Designing a minibinder against a bacterial pyrophosphokinase

The target is 2-amino-4-hydroxy-6-hydroxymethyldihydropteridine pyrophosphokinase: MTEVFIAIGSNLSDPLGQARRAVAALARLPGSVLVQASSFYSSRPMGPADQPDYVNAVARLNTRLTPLALLDQLQSIELEQGRVRKDERWGPRTLDLDLLLFGDQIIRHERLIVPHYGMKEREFVLLPLAEIAPALVLPCGTPLAELVARCPHNDLAIIAPGADEQEPL

The starting binder has 86 residues in three helices: QSIEARFEREFKEMLAKYRELARQGRYEEGFLVFKEFDYQYSRGPRSPEEAERLAKEGKKFDAEVEEILADYREFLRREEEERARQ

Structure prediction before any mutation:
Amino acid sequence: MTEVFIAIGSNLSDPLGQARRAVAALARLPGSVLVQASSFYSSRPMGPADQPDYVNAVARLNTRLTPLALLDQLQSIELEQGRVRKDERWGPRTLDLDLLLFGDQIIRHERLIVPHYGMKEREFVLLPLAEIAPALVLPCGTPLAELVARCPHNDLAIIAPGADEQEPL
Amino acid sequence: QSIEARFEREFKEMLAKYRELARQGRYEEGFLVFKEFDYQYSRGPRSPEEAERLAKEGKKFDAEVEEILADYREFLRREEEERARQ
Repeated sequence: MTEVFIAIGSNLSDPLGQARRAVAALARLPGSVLVQASSFYSSRPMGPADQPDYVNAVARLNTRLTPLALLDQLQSIELEQGRVRKDERWGPRTLDLDLLLFGDQIIRHERLIVPHYGMKEREFVLLPLAEIAPALVLPCGTPLAELVARCPHNDLAIIAPGADEQEPL
Repeated sequence: QSIEARFEREFKEMLAKYRELARQGRYEEGFLVFKEFDYQYSRGPRSPEEAERLAKEGKKFDAEVEEILADYREFLRREEEERARQ
């Protein structure tokens, strides 16, 4: 099995509930085991009902799927839960699942760039990732801790605890 | 300015930047310019109505998006051929 990290982004109606359902869906992926999920993060300010505008988390999995097969599964979850209209590139979507890392592999494909092209600069990816993998070193040799230290702080805060670690059968 | 007008302006700015990089053979950098635009308009809080309007506006540029994707596929294919010669 290969260790992988998936970024979860959720917005609009019930973003925390949707993020939690996404974690549950990742735990049910074929040929895969959910090892750990980060806490759920949001930036301030929250809406009038104390609801977050956007929720972020990172999941750590072990998988037997190939990178593109895993991508297909992530896109299937997005379609089913996120109410994404097919064939609408910039249409309504409430859930994003981004493959951040696939072992130590470097993947360049029109459908998939790994390590994820934006992860090095996004606090809402780096903080949840560092929570569950503080000693991580990217395939380029850069320690995750170094990226976190350089990342601008944007008042990102934990709003709910993550899932416990699970062992494969 | 309407969200359609802003989208169109910024898409054309992104496309011009992409095409200049592509003219120089810098397809990896050009592809990332597109991915940052794509990210900006794929995420963030917005009303369902605004998202529907952007979906409709974005369809006007499907051919230009396919140009970018096809160029990147060809770039990767050419790199694979060069690697195979070594």

On the target, the site spans a loop bearing Arg89 and Trp90, the acidic strand residues Asp96 and Asp98, a patch formed by Tyr117, Arg122 and Phe124, and an edge running from Arg108 to Ile113. All structures and binding effects here are model predictions, not experimental findings.

Each variant is built from and compared with the incumbent, the best design so far. Mutations are always in the binder, and the partners they contact belong to the target.

What does p.Phe7Arg + p.Glu36Trp + p.Tyr39Gln + p.Glu79Asp do? Predicted binding is essentially unchanged, so the starting design stays. In helix 2, Trp36 gives up a salt bridge to Arg122, while Gln39 trades aromatic packing on Arg122 and Phe124 for hydrogen bonds to Asp98, Tyr117 and Arg122. Position 7 loses its packing on Trp90, and Asp79 keeps the bridge to Arg108. Gains and losses may cancel.

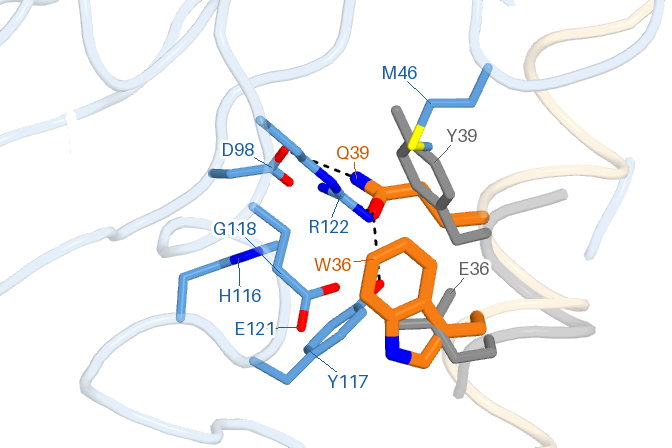
Binder p.Tyr39Gln and p.Glu36Trp near target Asp98, Tyr117 and Arg122, with old side chains gray, new ones orange and target residues blue. Only one of the repeated predictions is pictured each time, with dashes for its possible hydrogen bonds; the discussion ignores those that don't recur across predictions.

How does p.Lys35Glu + p.Ala51Leu + p.Glu52Gln + p.Val65Tyr fare? It is predicted to bind far more weakly, and no reliable pose emerges. Lys35 had rested on Tyr117, while in helix 3 Ala51 and Glu52 lay against Pro92, and Val65 against Arg89 and Trp90. Larger side chains may crowd that loop, but no single cause can be assigned.

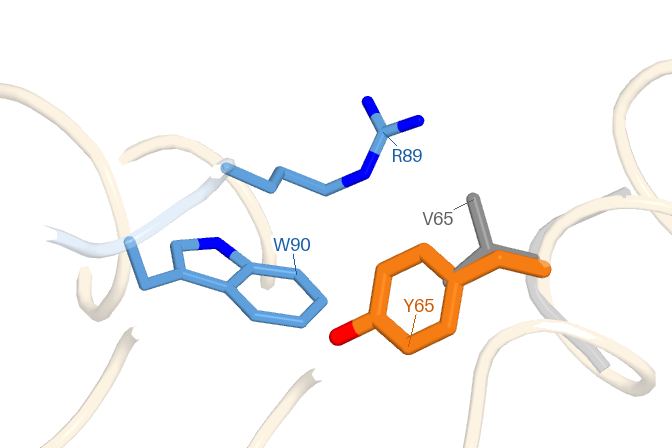
Binder p.Val65Tyr, overlaid on the incumbent's pose, beside target Arg89 and Trp90.

And p.Glu28Lys + p.Tyr39Asp + p.Glu79Ser + p.Arg83Val? Predicted binding is much weaker, with the binder's placement uncertain. Glu28 in helix 2 and Glu79 in helix 3 both paired with Arg108. Removing both acids and putting a positive charge at 28 plausibly outweighs any relief from removing the binder's nearby Arg83.

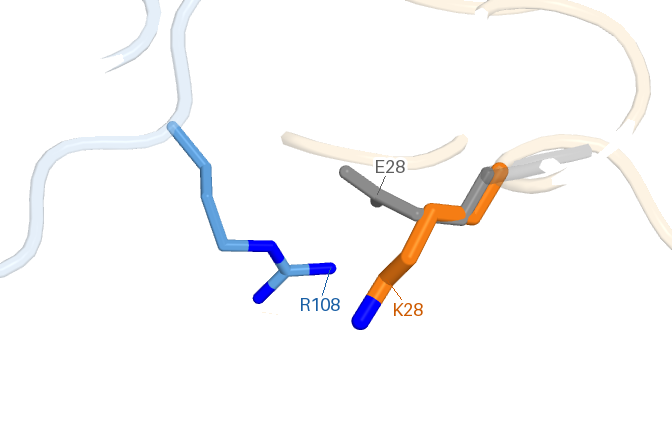
Binder p.Glu28Lys, overlaid on the incumbent's pose, beside target Arg108.

What follows from p.Phe31Asn + p.Pro48Lys + p.Ala55Arg + p.Phe75Gly? This variant is predicted to bind far more weakly and cannot be placed with confidence. Phe31 had covered Glu110 and Ile113, a surface that small, polar asparagine would fill poorly. Arginine adds bulk where Ala55 met Glu88, and glycine at 75 could loosen helix 3.

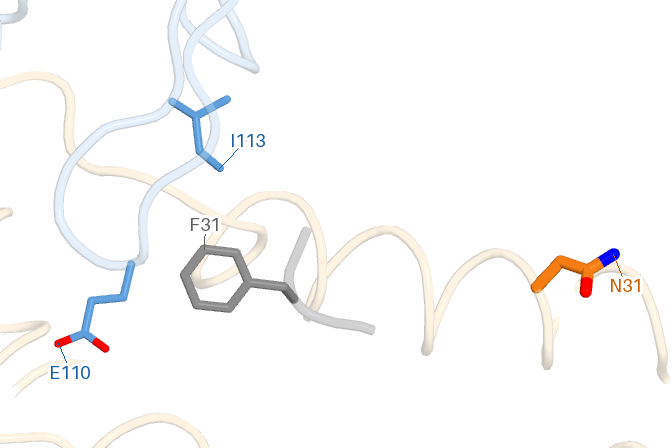
Binder p.Phe31Asn, overlaid on the incumbent's pose, near target Glu110 and Ile113.

Where does p.Phe34Tyr + p.Tyr39Asp + p.Glu52Arg + p.Tyr72Phe land? Predicted binding holds about level, and the incumbent stands. Asp39 replaces ring packing with a salt bridge to Arg122 and a hydrogen bond to Tyr117. Arg52 loses the bridge to Arg85 but no longer puts an acid beside Glu88. Tyr34 still only grazes the loop, and Phe72 keeps Glu110 while leaving His109. Aspartate at 39 is thus tolerable in this company.

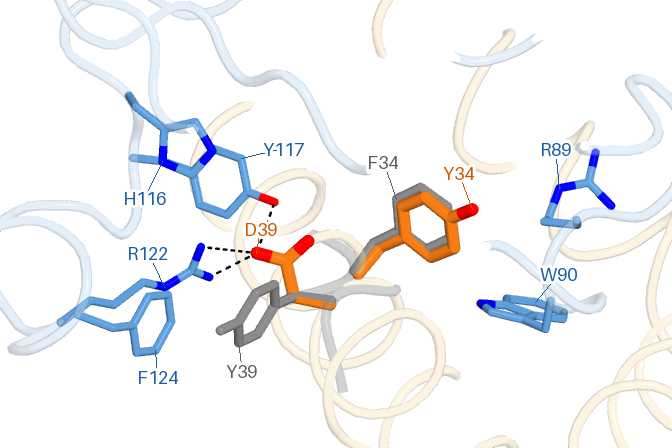
Binder p.Tyr39Asp and p.Phe34Tyr with target Arg89, Trp90, Tyr117 and Arg122.

What about p.Phe7Ala + p.Phe37Met + p.Glu52Asp + p.Arg73Asp? Predicted binding is far weaker, and the pose is unreliable. Phe7 in helix 1 and Phe37 in helix 2 both packed on Trp90, so removing their rings may undo its pocket. Asp52 shortens the acid that reached Arg85, and Asp73 would put a negative charge where arginine paired with Glu110.

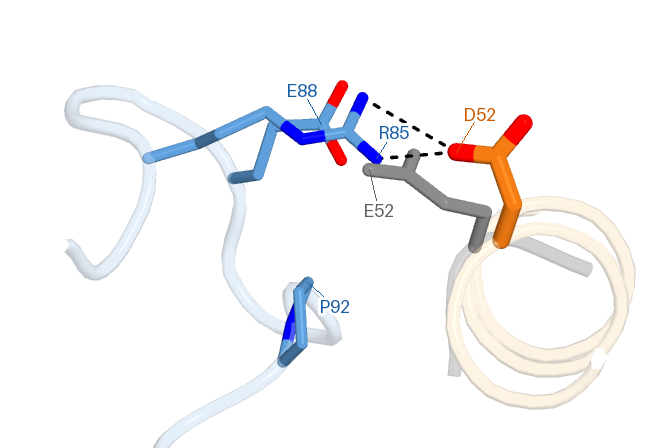
Binder p.Glu52Asp near target Arg85, Glu88 and Pro92.

How does p.Glu52Gln + p.Arg73Phe compare? It is predicted to bind more weakly. These helix 3 positions still touch Pro92 and Glu110, respectively, but their salt bridges to Arg85 and Glu110 are gone. The binder's Phe11 also leaves Trp90, and its Phe31 leaves Glu110. Since the Arg85 bridge was lost earlier without a net cost, position 73 or the lost packing is the likelier cause.

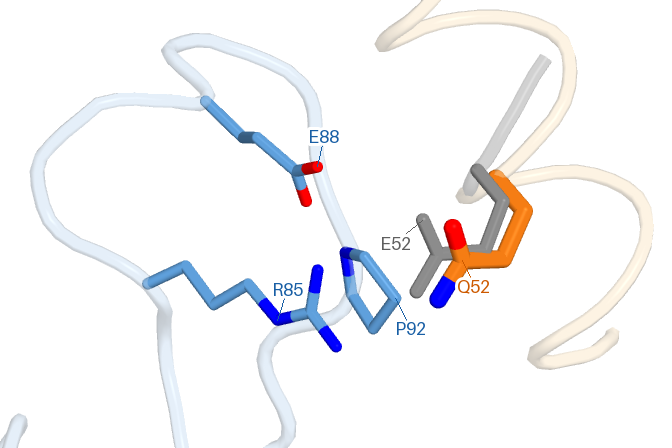
Binder p.Glu52Gln near target Arg85, Glu88 and Pro92.

What happens with p.Lys35Glu + p.Asp38Pro + p.Glu52Arg + p.Ala55Pro? Predicted binding is much weaker, with no dependable pose. Prolines lack the backbone NH that helices use, so they could distort helices 2 and 3. Asp38's hydrogen bond to Trp90 is also forfeited, and the lysine that lay on Tyr117 again becomes an acid.

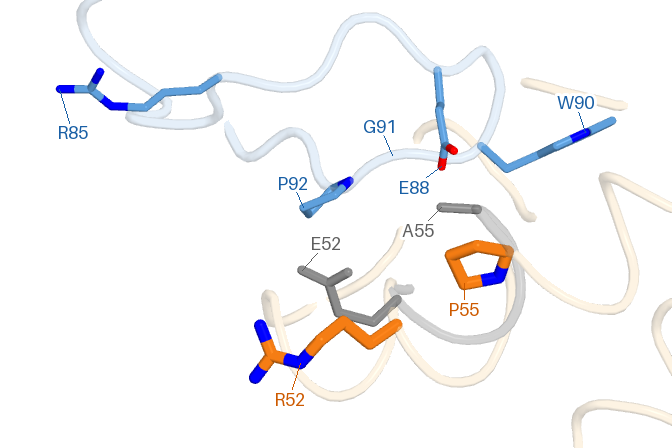
Binder p.Ala55Pro and p.Glu52Arg beside target Arg85, Glu88, Trp90 and Pro92.

What does p.Ser42Arg + p.Val65Ala bring? It is predicted to bind more tightly and becomes the incumbent. Ser42, at the end of helix 2, hardly reached the target. Arginine extends to a salt bridge with Asp96, packs on Arg93 despite their like charges, and makes a backbone hydrogen bond with Tyr54. Ala65 keeps Arg89 but releases Trp90, which gains hydrogen bonds to the binder's Tyr41 and Gly58 and loses the one to its Asp38. The new charge pair is an attractive explanation, though neither mutation is tested alone.

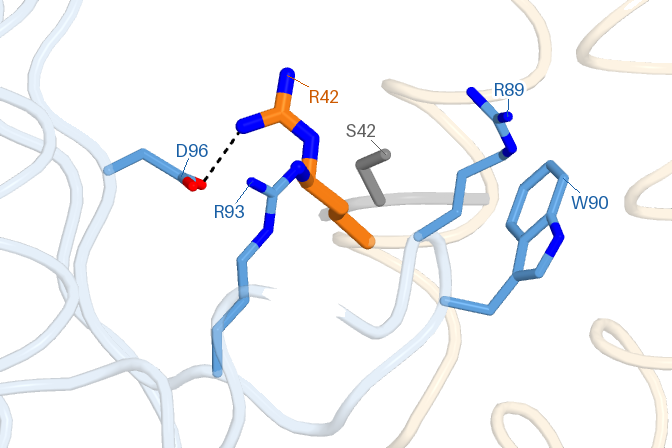
Binder p.Ser42Arg among target Arg89, Trp90, Arg93 and Asp96.

How does p.Glu36Asp + p.Tyr39Arg + p.Tyr41Thr + p.Leu76Glu do? The variant is predicted to bind far more weakly, and its position is in doubt. Arg39 would set a positive charge where tyrosine packed on Arg122, just as the acid at 36 that paired with Arg122 is shortened. Repulsion is plausible, but the side chains that packed at 41 on Trp90 and at 76 on Arg108 and His109 change too.

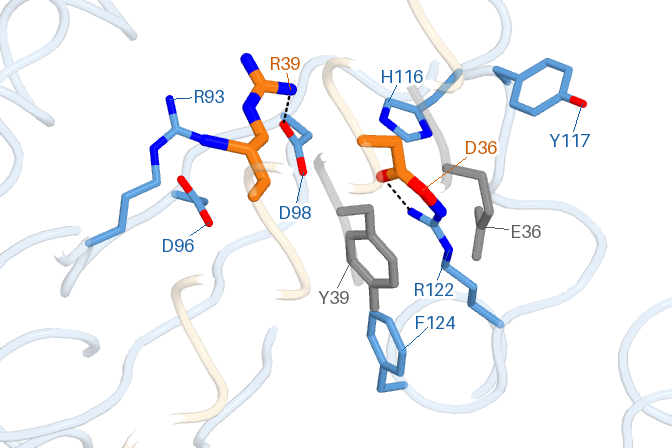
Binder p.Tyr39Arg and p.Glu36Asp near target Asp98, Tyr117, Arg122 and Phe124.

What is the effect of p.Tyr41Ala + p.Asp62Met? Predicted binding barely moves, and the incumbent remains. Ala41 largely withdraws from Trp90, while Met62 in helix 3 swaps polar bonds to Arg89 and Trp90 for packing on both. The binder's Asp38 picks up a salt bridge to Arg89 and a hydrogen bond to Trp90, which may compensate.

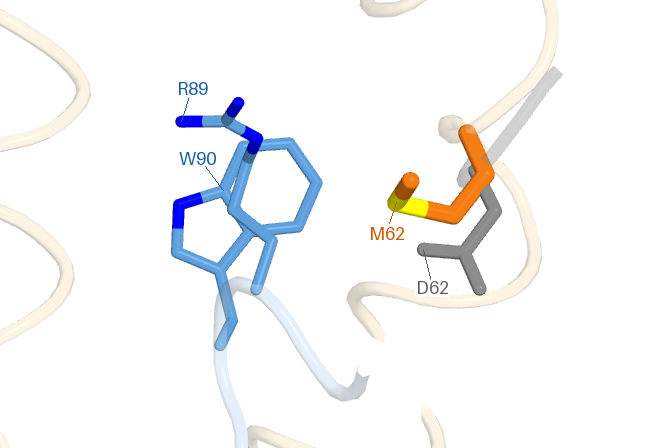
Binder p.Asp62Met beside target Arg89 and Trp90.

And p.Tyr41Trp + p.Leu76Tyr? Predicted binding is about the same, so neither mutation is kept. Trp41 finds no lasting contact, and Tyr76 packs on His109 and Glu110 where leucine met Arg108 and His109. The salt bridges from Arg73 to Glu110 and from Glu79 to Arg108 disappear. These bridges, like the binder's Tyr41, seem dispensable here.

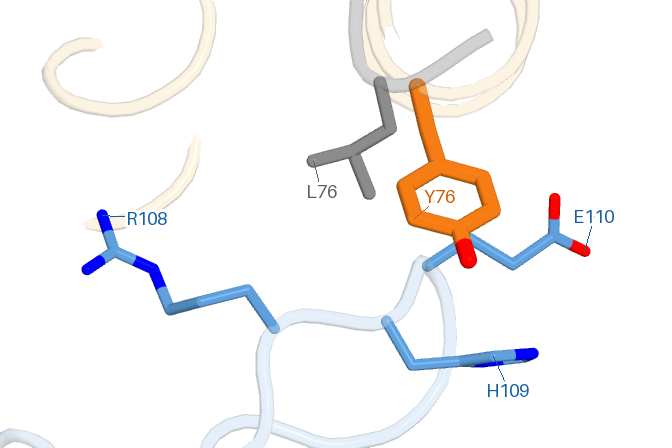
Binder p.Leu76Tyr beside target Arg108, His109 and Glu110.

What comes of p.Phe34Trp + p.Arg43Gln + p.Pro45Arg + p.Asp62Lys? Predicted binding is weaker. Trp34 now packs on Arg89 and Trp90. In the loop after helix 2, Gln43 keeps Tyr54 but loses Phe124, while Arg45 packs on Tyr54 and hydrogen-bonds to the target's Ser43. Lys62 loses aspartate's bonds to Arg89 and Trp90. Methionine was tolerated there, so lysine's positive charge near Arg89 may matter more than the missing acid.

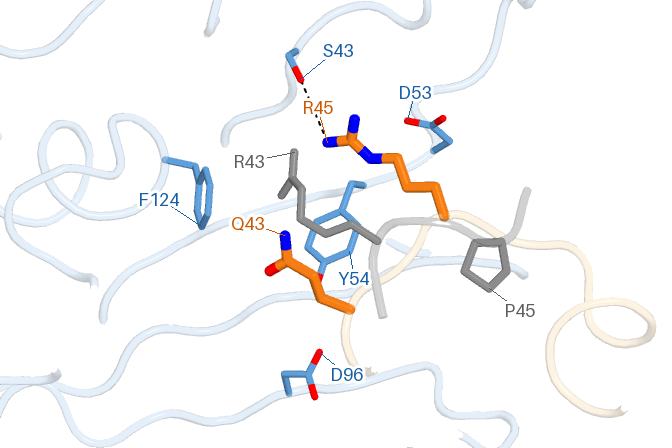
Binder p.Arg43Gln and p.Pro45Arg near target Ser43, Tyr54 and Phe124.

How does p.Tyr39Trp + p.Ser47Thr + p.Pro48Arg + p.Asp62Glu perform? Predicted binding is stronger, and this variant takes over as incumbent. Tyrosine at 39 packed on Arg122 and Phe124, and tryptophan adds His116, Tyr117, Gly118 and Val125 while hydrogen-bonding to Asp98. A broad ring with an NH donor seems well suited to a pocket with an acid beside it. Arg48 gains a hydrogen bond to Ser13, Thr47 only brushes Leu12, and Glu62 keeps the Arg89 bridge. The binder's Arg42 now reaches Asp98 too, so the credit may be shared.

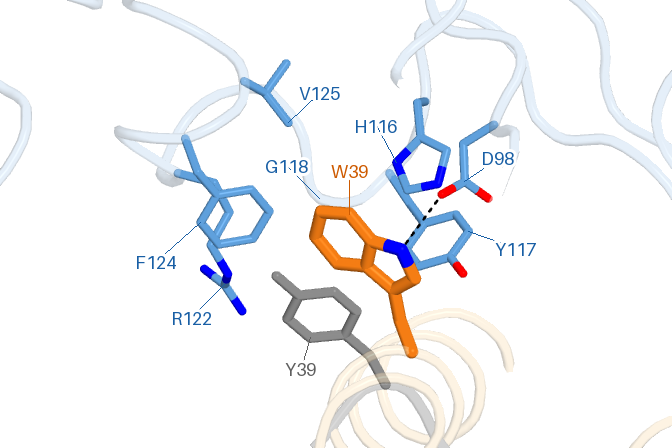
Binder p.Tyr39Trp among target Asp98, His116, Tyr117, Arg122, Phe124 and Val125.

What does p.Leu32Ile + p.Gln40Lys + p.Ala55Gly + p.Leu69Val do? It is predicted to bind more tightly, and all four mutations carry forward. Ile32 in helix 2 settles onto Ile113 and Tyr117, and Val69 in helix 3 onto Glu110, where the leucines made only glancing contact. Ala55 packed on Gly91, whereas Gly55 forms a backbone-to-backbone hydrogen bond with Trp90, perhaps because losing the methyl group lets the chains approach. Position 40 has no steady partner either way. The closer fit apparently outweighs the lost salt bridges from Glu36 to Arg122 and Glu62 to Arg89.

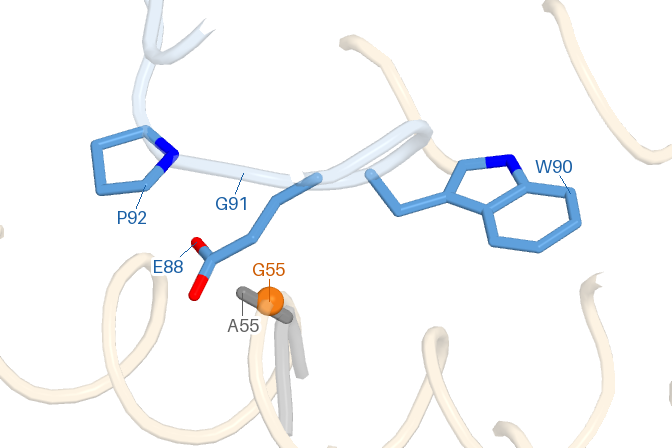
Binder p.Ala55Gly beside target Glu88, Trp90, Gly91 and Pro92.

What about p.Trp39Gln + p.Gly58Val? This variant is predicted to bind much more weakly. Gln39 hydrogen-bonds to Asp98, Tyr117 and Arg122 but gives up tryptophan's broad packing. Val58 in helix 3 presses on Trp90, which glycine only grazed, and the binder's Phe11 and Asp38 lose their hold on that residue. Glutamine was tolerated in place of tyrosine, so the drop may reflect tryptophan's added value, crowding by valine, or both.

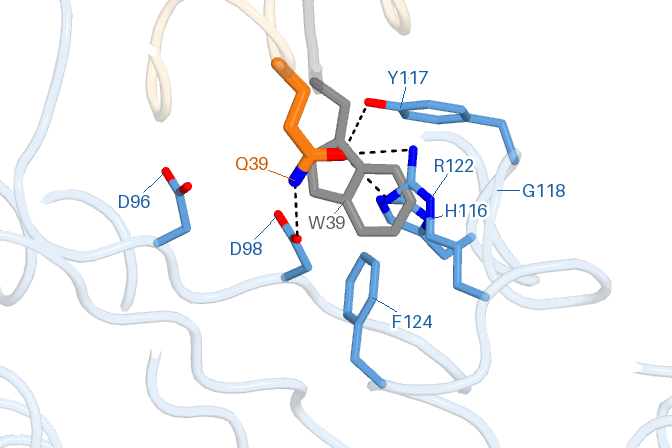
Binder p.Trp39Gln near target Asp98, Tyr117, Arg122 and Phe124.

The best design overall carries p.Leu32Ile + p.Tyr39Trp + p.Gln40Lys + p.Ser42Arg + p.Ser47Thr + p.Pro48Arg + p.Ala55Gly + p.Asp62Glu + p.Val65Ala + p.Leu69Val. It is predicted to bind far more tightly than the start, with a confidently modelled interface.

Its sequence is: QSIEARFEREFKEMLAKYRELARQGRYEEGFIVFKEFDWKYRRGPRTREEAERLGKEGKKFEAEAEEIVADYREFLRREEEERARQ

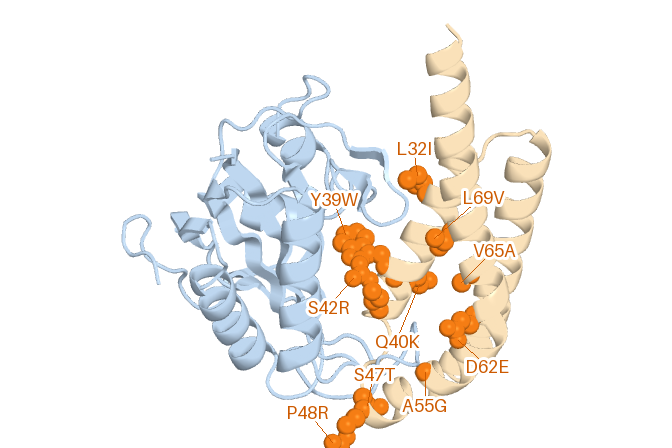
The whole final complex, with the target pale blue, the binder pale orange and side chains that differ from the start as orange spheres.

So what does this target want? The predictions favor enclosing its Trp90 with the binder's phenylalanines at 7, 11, 34 and 37, a hydrogen-bonding aspartate at 38, and small residues at 55, 58 and 65. They favor tryptophan at 39 for the pocket around Tyr117, Arg122 and Phe124, and arginine at 42 for Asp96 and Asp98. Along the edge, they favor nonpolar side chains at 31, 32 and 69 against Glu110 and Ile113, lysine at 35 on Tyr117, and an acid at 28 facing Arg108. Positions 41 and 52 appear more forgiving, as do several individual salt bridges.

The predictions argue against prolines within the helices, bulk at 55, 58 or 65, positive charges at 28, 39 or 62 near the target's arginines, and acids at 35 or 73. Because every mutation came with others, these preferences remain inferences from combinations.